The target is a nitroimidazole reductase NimA-like FMN-containing flavoprotein (pyridoxamine 5'-phosphate oxidase superfamily) from Motilibacter, possibly a single domain of it.

Target sequence: MTAHCTSADTPRPHRKLDRYRPDDEARAFLDSQLVGHLAYVSAGGRPHAVPMMYARVGDVVYLHGSTGAGTALRTRGGPLPASFSVTSVEGLVLARAAVHHSLQFRSVVVHGELSTVTDEHAKRVAFDVLVDAVAAGRSAQCRPASSKELASTAVLALSMDQVDHKARLHGVVDDAEDLALPFWAGVVPLAVVAGEPQPDAGVSGRAAPAGCWPSG

Starting minibinder sequence: SRREAAVEAFLVIMGVLRYRAKPGDIERAERIFEEIKKELGEKVAEELEPRFQARVEAARERLAS

Folding the sequences together gives this model.
């Protein structure tokens, strides 16, 4: 059983501020996931949370698509404060007592400034990186975006100014008096695995590229 | 931010080398990459340098043919 988290109460402002900086674990976690939720406040004051595909380059998260976030940016006329949240459910924690049921999970929340990528070369490579985030090396295995396609599509950049990285991976935590109860308790690990590739019509005779996606 | 601008500059030079790559572009891209390393930070620069060098080598091979 993991120890109680009272160490988070340590009065060390510099150490707490350091935990908001990107680190290798947060970068690796972001690189391991496919979708996150972009949170921002529109000009009318309404909060939004929108699922988006993304890719990390250095300490910047790139997002693509025509979204309300693009509209809020244009209305604001400058960088838009935003957050980007990515979560992975790693397991089910099934306790003897109902109150102690929980999930094992990892999460990263990025807080920063959202802006538009306008340079055509930067947009083109950001597109390549976004495609590669779906499947490694895929941008070399498809037609690149045309100049017209780039002009009609928004690419957004979110600076990783503050990064909250959390992992809750402990197992079952039941009260001592409940340990003898005749109920099953334990952890059920969860994983995302790719199924069998399903070729599109007209692709007959071409093998799916190997190694471009997670395998079970 | 200055880090965001450095990452964007990295994307620009990668795009120039991938999709344009004319004489002089490699030397200019190399100069820009050295200039932005400070703003990228040590960890990010170490991550991105192999990617940059691979792109430079691909551009050199294309210009030599």
């Amino acid at each position: 059983m993991t120890a109680h988290c009272t160490s988070a109460d340590t009065p060390r402002p510099h150490r707490k501020l350091d935990r908001y900086r990107p680190d290798d674990e947060a970068r690796a976690f972001l690189d391991s996931q496919l979708v996150g939720h972009l949170a921002y406040v529109s000009a009318g004051g309404r909060p939004h949370a929108v699922p988006m595909m993304y890719a990390r380059v250095g300490d910047v998260v790139y997002l693509h698509g025509s979204t309300g976030a693009g509209t809020a940016l244009r209305t604001r006329g400058g960088p838009l404060p935003a957050s980007f949240s990515v979560t992975s459910v790693e397991g089910l924690v099934l306790a003897r007592a109902a109150v102690h049921h929980s999930l094992q999970f990892r999460s990263v929340v990025v807080h920063g400034e959202l802006s538009t990528v306008t340079d055509e070369h930067a947009k083109r490579v950001a597109f390549d990186v976004l495609v590669d985030a779906v499947a490694a090396g895929r941008s070399a295995q498809c037609r690149p975006a045309s100049s017209k396609e780039l002009a009609s599509t928004a690419v957004l950049a979110l600076s990783m100014d503050q990064v909250d990285h959390k992992a809750r991976l402990h197992g079952v935590v039941d009260d001592a008096e409940d340990l003898a109860l005749p109920f099953w308790a334990g952890v059920v690990p969860l994983a995302v695995v790719a199924g069998e590739p399903q070729p599109d019509a007209g692709v007959s005779g071409r093998a799916a590229p190997a190694g471009c996606w997670p395998s079970g | 931010s200055r880090r965001e601008a450095a990452v964007e500059a990295f994307l620009v030079i990668m795009g120039v080398l991938r999709y344009r790559a004319k004489p002089g572009d490699i030397e200019r891209a190399e100069r820009i990459f050295e200039e932005i390393k400070k703003e990228l930070g040590e960890k990010v620069a170490e991550e991105l340098e192999p990617r940059f060098q691979a792109r430079v080598e691909a551009a050199r091979e294309r210009l030599a043919s």

All structures and effects described here are computed predictions, and none has been tested by experiment.

## Mutant 1: V7T and A21P

V7, in the binder's first helix, rests against the target's V57, V60 and Y62. A21 lies in a binder loop and makes no lasting contact with the target. Together the mutations are predicted to be neutral, so the starting sequence remains the working design.

T7 keeps the same partners, probably because threonine has nearly the shape of valine. P21 stays off the interface, while the binder's Y19 loses touch with the target's P144.

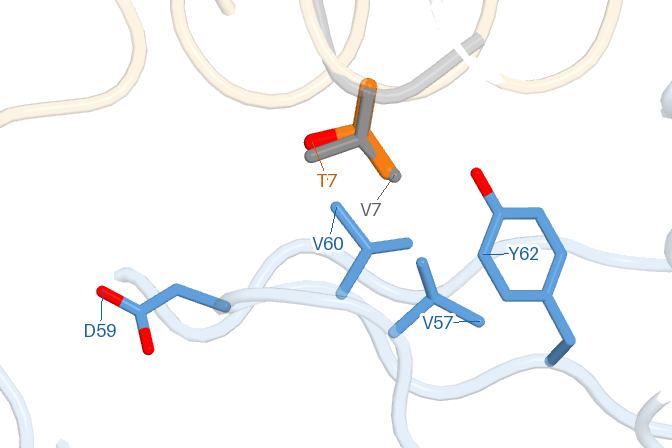
V7T beside the target's V57, D59, V60 and Y62, with the old side chain in gray, the new one in orange and target residues in blue. These views use one predicted model apiece and draw its polar contacts as dashes; only those that persist from model to model count as bonds in the text.

## Mutant 2: F33M

F33 belongs to the binder's second helix and has no regular partner on the target. With methionine here, computed binding goes down sharply, and the mutation is discarded.

The mutant cannot be placed reliably on the target, and interface contacts do not explain why. The aromatic ring may support the binder's own fold.

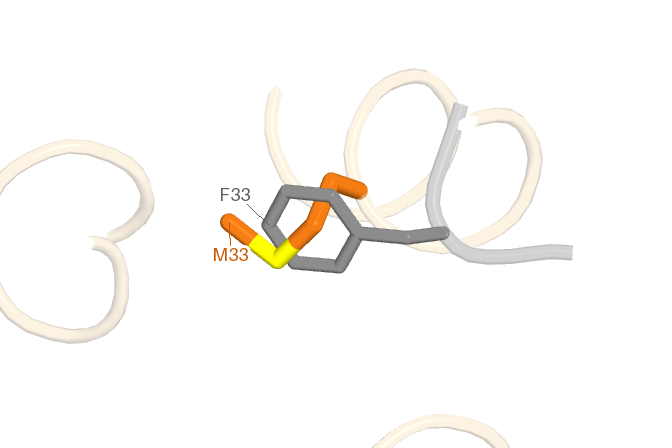
F33M, with no target residue near enough to be drawn.

## Mutant 3: K43N and E47W

Both positions are in the binder's third helix. K43 forms a salt bridge with the target's D24, and E47 forms one with R56 while lying near the like-charged D31. The pair is predicted to be deleterious and is not kept.

N43 only grazes D24 and R27, and W47 lies against R56 and V57. The new packing apparently fails to repay the loss of the salt bridges, although neither mutation can be blamed separately.

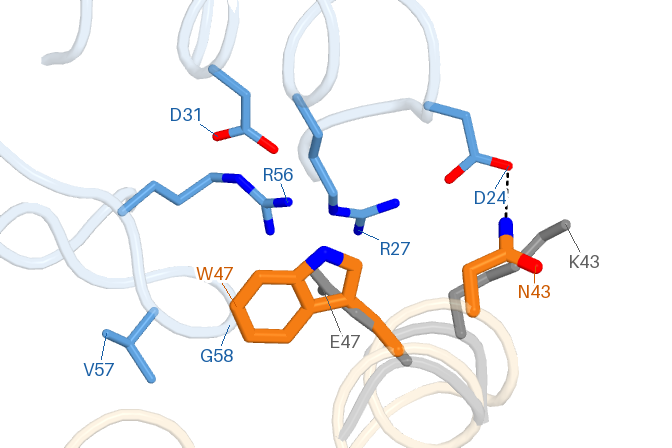
E47W and K43N with the target's D24, R27, D31, R56, V57 and G58.

## Mutant 4: L11M and E47Q

The binder's L11 sits among the target's V57, Y62, A122, V125 and A126, a hydrophobic patch where strands meet a helix. E47 pairs with the target's R56. Computed binding goes down steeply, and the working design stands.

No dependable bound structure emerges. Flexible methionine may fill the patch less well than leucine, and glutamine lacks the charge for a salt bridge, so either change could be responsible.

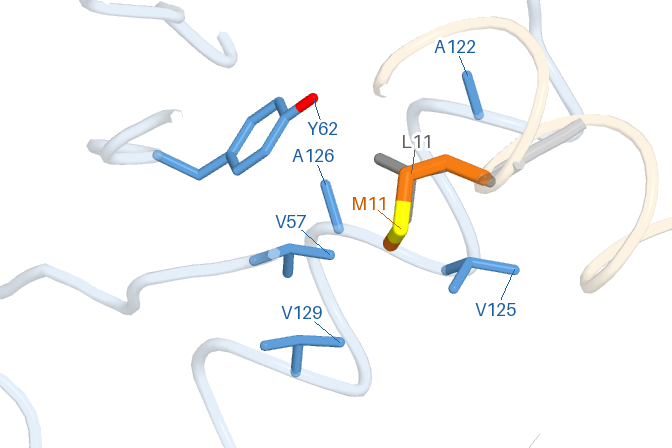
L11M, overlaid on the working design's pose, with the target's V57, Y62, A122, V125, A126 and V129.

## Mutant 5: E8L and Y19R

In the binder's first helix, E8 brushes the target's Y62, V117, T118, D119 and A122. Y19 lies against R124 and P144 and hydrogen-bonds to D128. This combination is predicted to be deleterious and is dropped.

L8 makes only glancing contact with Y62 and A122, and R19 trades the tyrosine's partners for H121. Elsewhere on the binder, R18 meets the target's like-charged R124, K43 presses against D24, and L11 loses V57. Losing the tyrosine's ring and hydrogen bond is a plausible cause, though L8 may contribute.

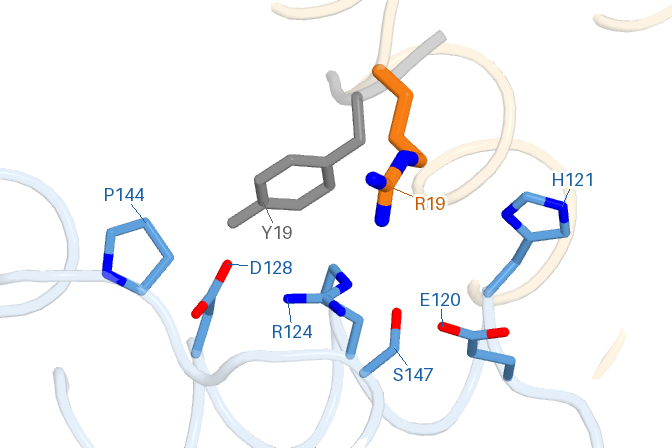
Y19R with the target's E120, H121, R124, D128, P144 and S147.

## Mutant 6: K43R

This mutation keeps the positive charge of the binder's K43, which pairs with the target's D24. Computed binding is essentially unchanged, and lysine stays.

R43 leaves D24 to lie against the target's R27, despite their like charges. The binder's E4 loses S159, and its E47 moves away from D31. The D24 salt bridge therefore seems dispensable, at least when other contacts can adjust.

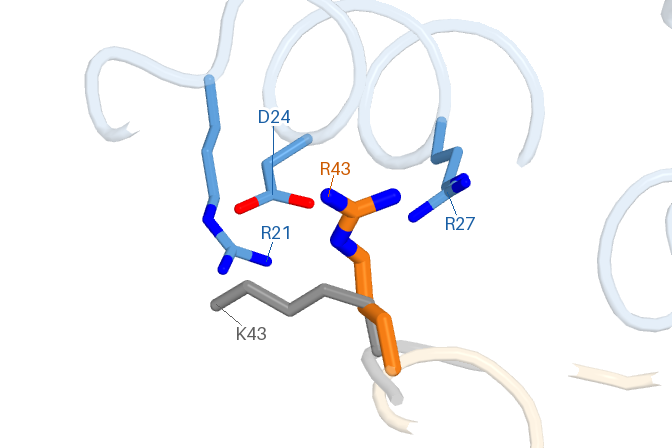
K43R with the target's R21, D24 and R27.

## Mutant 7: R18K

R18, late in the binder's first helix, makes a salt bridge with the target's D128. Lysine is predicted to be strongly deleterious and is rejected.

The mutant has no well-defined position on the target. Since the charge is conserved, arginine's longer reach or its broad, hydrogen-bonding guanidinium group may be what matters.

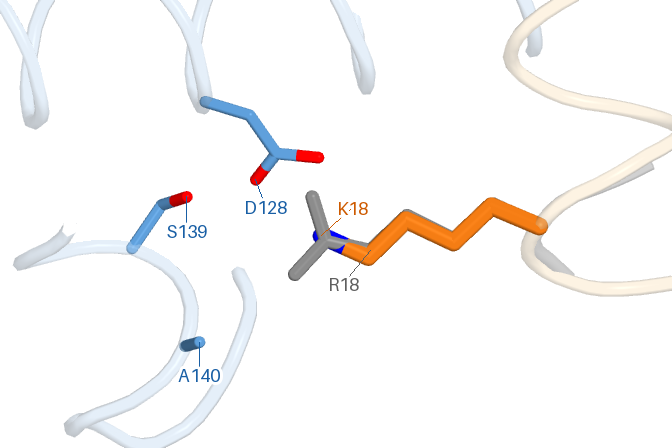
R18K, superimposed on the working design's pose, with the target's D128, S139 and A140.

## Mutant 8: L11V

Here the binder's L11 changes alone, within the patch formed by the target's V57, Y62, A122, V125 and A126. Computed binding goes down by a wide margin, so leucine is retained.

The placement of the binder is again uncertain. Valine is shorter and less favorable in a helix, and it probably leaves the patch underfilled. Together with mutant 4, this suggests that hydrophobicity is not enough without the matching shape.

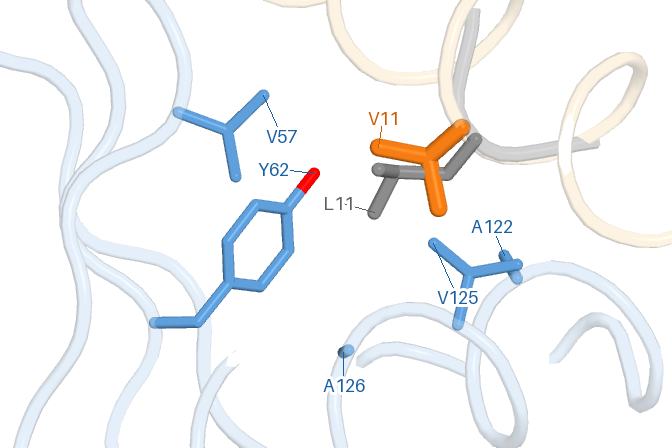
L11V with the target's V57, Y62, A122, V125 and A126.

## Mutant 9: R3Q and V16I

Near the start of the binder's first helix, R3 forms a salt bridge with the target's D59 but also approaches the positive R21. Farther along, V16 touches the target's H121. The pair is predicted to be beneficial, and this mutant becomes the working design.

Q3 still contacts D59, without the like-charge encounter, and I16 still meets H121. Relief of repulsion, fuller packing by the larger isoleucine, or both could account for the gain.

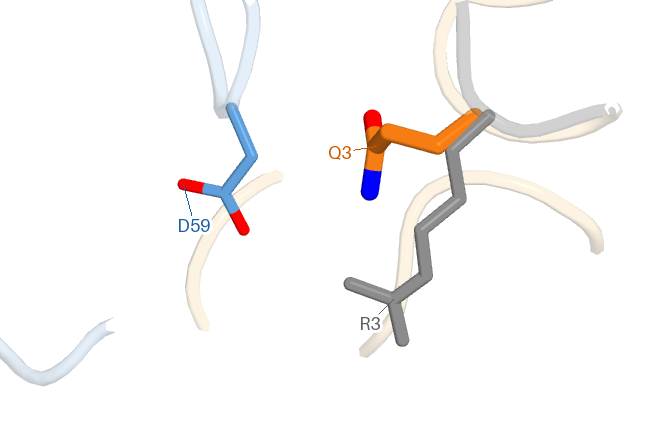
R3Q beside the target's D59.

## Mutant 10: V7T

Threonine returns to binder position 7, this time as the only mutation, where valine contacts the target's V57, V60 and Y62. It is predicted to be neutral and is not carried forward.

T7 preserves these contacts, as in mutant 1. The site appears to tolerate a hydroxyl group provided the side chain stays small and branched.

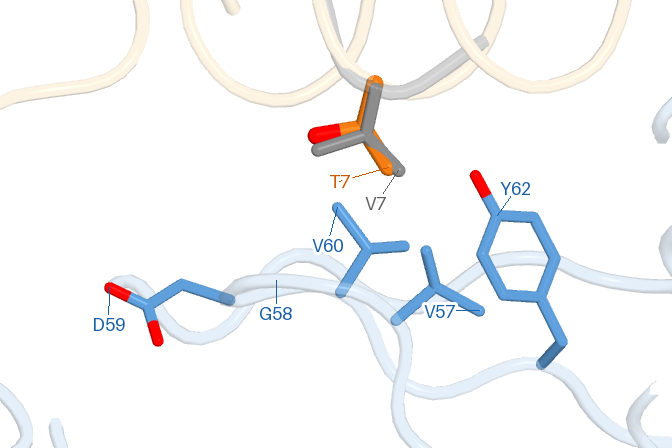
V7T with the target's V57, G58, D59, V60 and Y62.

## Mutant 11: E4V

In the working design, the binder's E4 touches V60 and hydrogen-bonds to S115, both on target strands. With valine, computed binding goes up, and E4V joins R3Q and V16I in the working design.

V4 gives up the hydrogen bond and nestles against V60 and S159. A compact nonpolar group probably suits this surface better than a carboxylate, which is costly to strip of water.

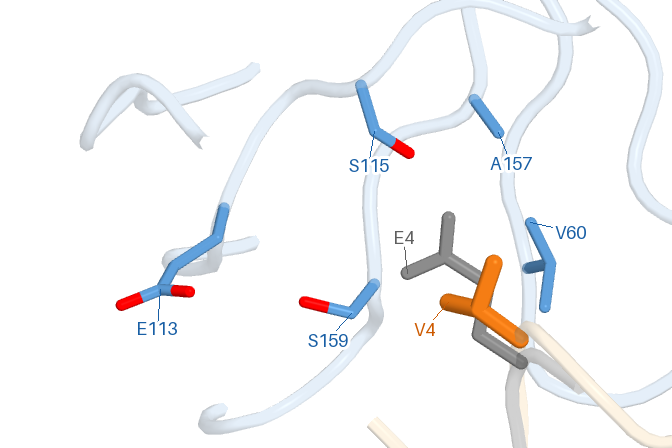
E4V with the target's V60, E113, S115, A157 and S159.

## Mutant 12: M14L

The binder's M14 reaches from the first helix to V125 on a target helix. Computed binding holds about level with leucine, and the working design keeps methionine.

L14 also contacts V125. This position, at the margin of the hydrophobic patch, seems to accept either medium-sized nonpolar side chain.

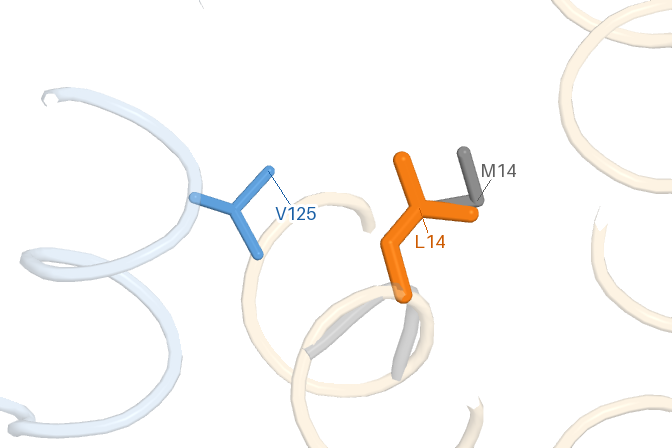
M14L next to the target's V125.

## Mutant 13: S1H and V44R

S1, at the binder's N-terminus, just skims the target's S159. V44, in the third helix, sits against G58 in a target loop. The double mutation is predicted to be highly deleterious and is set aside.

Yet new contacts appear. H1 lies against S159 and hydrogen-bonds to D161. R44 forms salt bridges with D24 and D59 and still touches G58, but comes close to the positive R27 and R56. The binder's R18 gains a hydrogen bond to the backbone of S139, while L11 loses V57. Bulk and repulsion at position 44 may disturb the central packing, though an effect of H1 cannot be excluded.

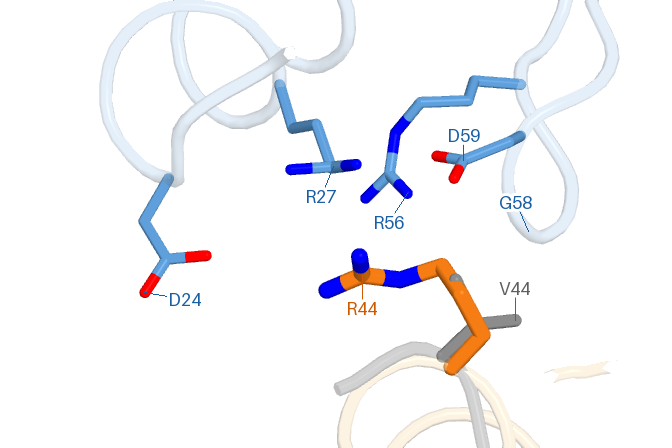
V44R with the target's D24, R27, R56, G58 and D59.

## Mutant 14: V7F

Phenylalanine replaces the binder's V7, which fits against the target's V57, V60 and Y62. Computed binding goes down markedly, and valine remains.

F7 abandons V57 and Y62 and lies along G58, D59 and V60. The binder's Q3, V4 and V44 lose D59, V60 and G58 respectively, although E47 gains a hydrogen bond to the G58 backbone. The ring is probably too large for a space that accepts valine or threonine, and so displaces its neighbors.

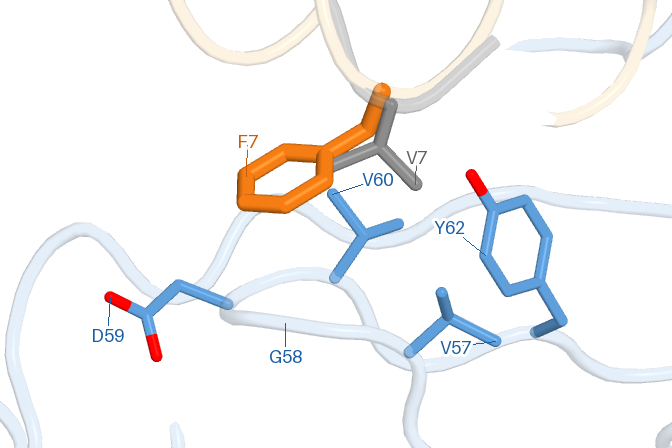
V7F with the target's V57, G58, D59, V60 and Y62.

## Mutant 15: V12A

V12, in the binder's first helix, touches the target's D119 and A122. Trimming it to alanine is predicted to be neutral, and the working design is left as it is.

A12 keeps A122 and loses D119, while the binder's V44 picks up D59. Valine's extra bulk seems to contribute little here.

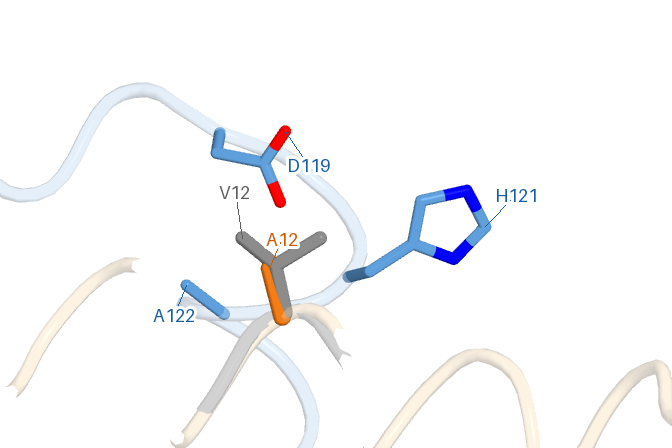
V12A with the target's D119, H121 and A122.

## What the target wants

The best design is mutant 11, which carries R3Q, E4V and V16I. Its predicted binding is far better than that of the starting design, and its interface is modelled with confidence.

Final sequence: SRQVAAVEAFLVIMGILRYRAKPGDIERAERIFEEIKKELGEKVAEELEPRFQARVEAARERLAS

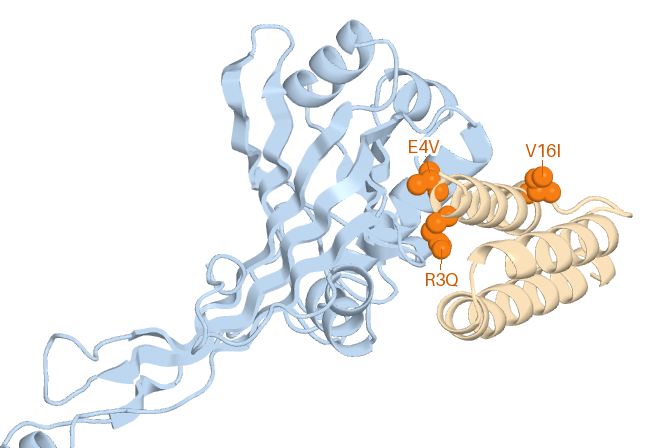
The final complex, with the target in pale blue, the binder in pale orange and the side chains that differ from the start as orange spheres.

The predictions favor a binder helix with closely fitted nonpolar side chains lying across the target's V57, V60, Y62, A122, V125 and A126. At its center they favor leucine at binder position 11, a small branched residue at 7, and valine over glutamate at 4. F10 adds contact with the target's V57. Positions 12 and 14 are more forgiving, accepting alanine and leucine respectively. Q3 by the target's D59 and I16 by its H121 are favored as a pair.

Near the target's D128, the predictions favor arginine over lysine at binder position 18, although its salt bridge is not evident in the final model. Y19, which meets the target's R124, D128 and P144, is also worth keeping, as are V44 against G58 and E47 opposite R56, though these were changed only alongside other positions. Position 43 accepts lysine or arginine.

The predictions disfavor a bulky ring at 7, a shortened side chain at 11, and methionine in place of F33, even though it lies off the interface. They also argue against judging a mutation by its salt bridges, since computed binding can go up when one is lost and down when new ones form.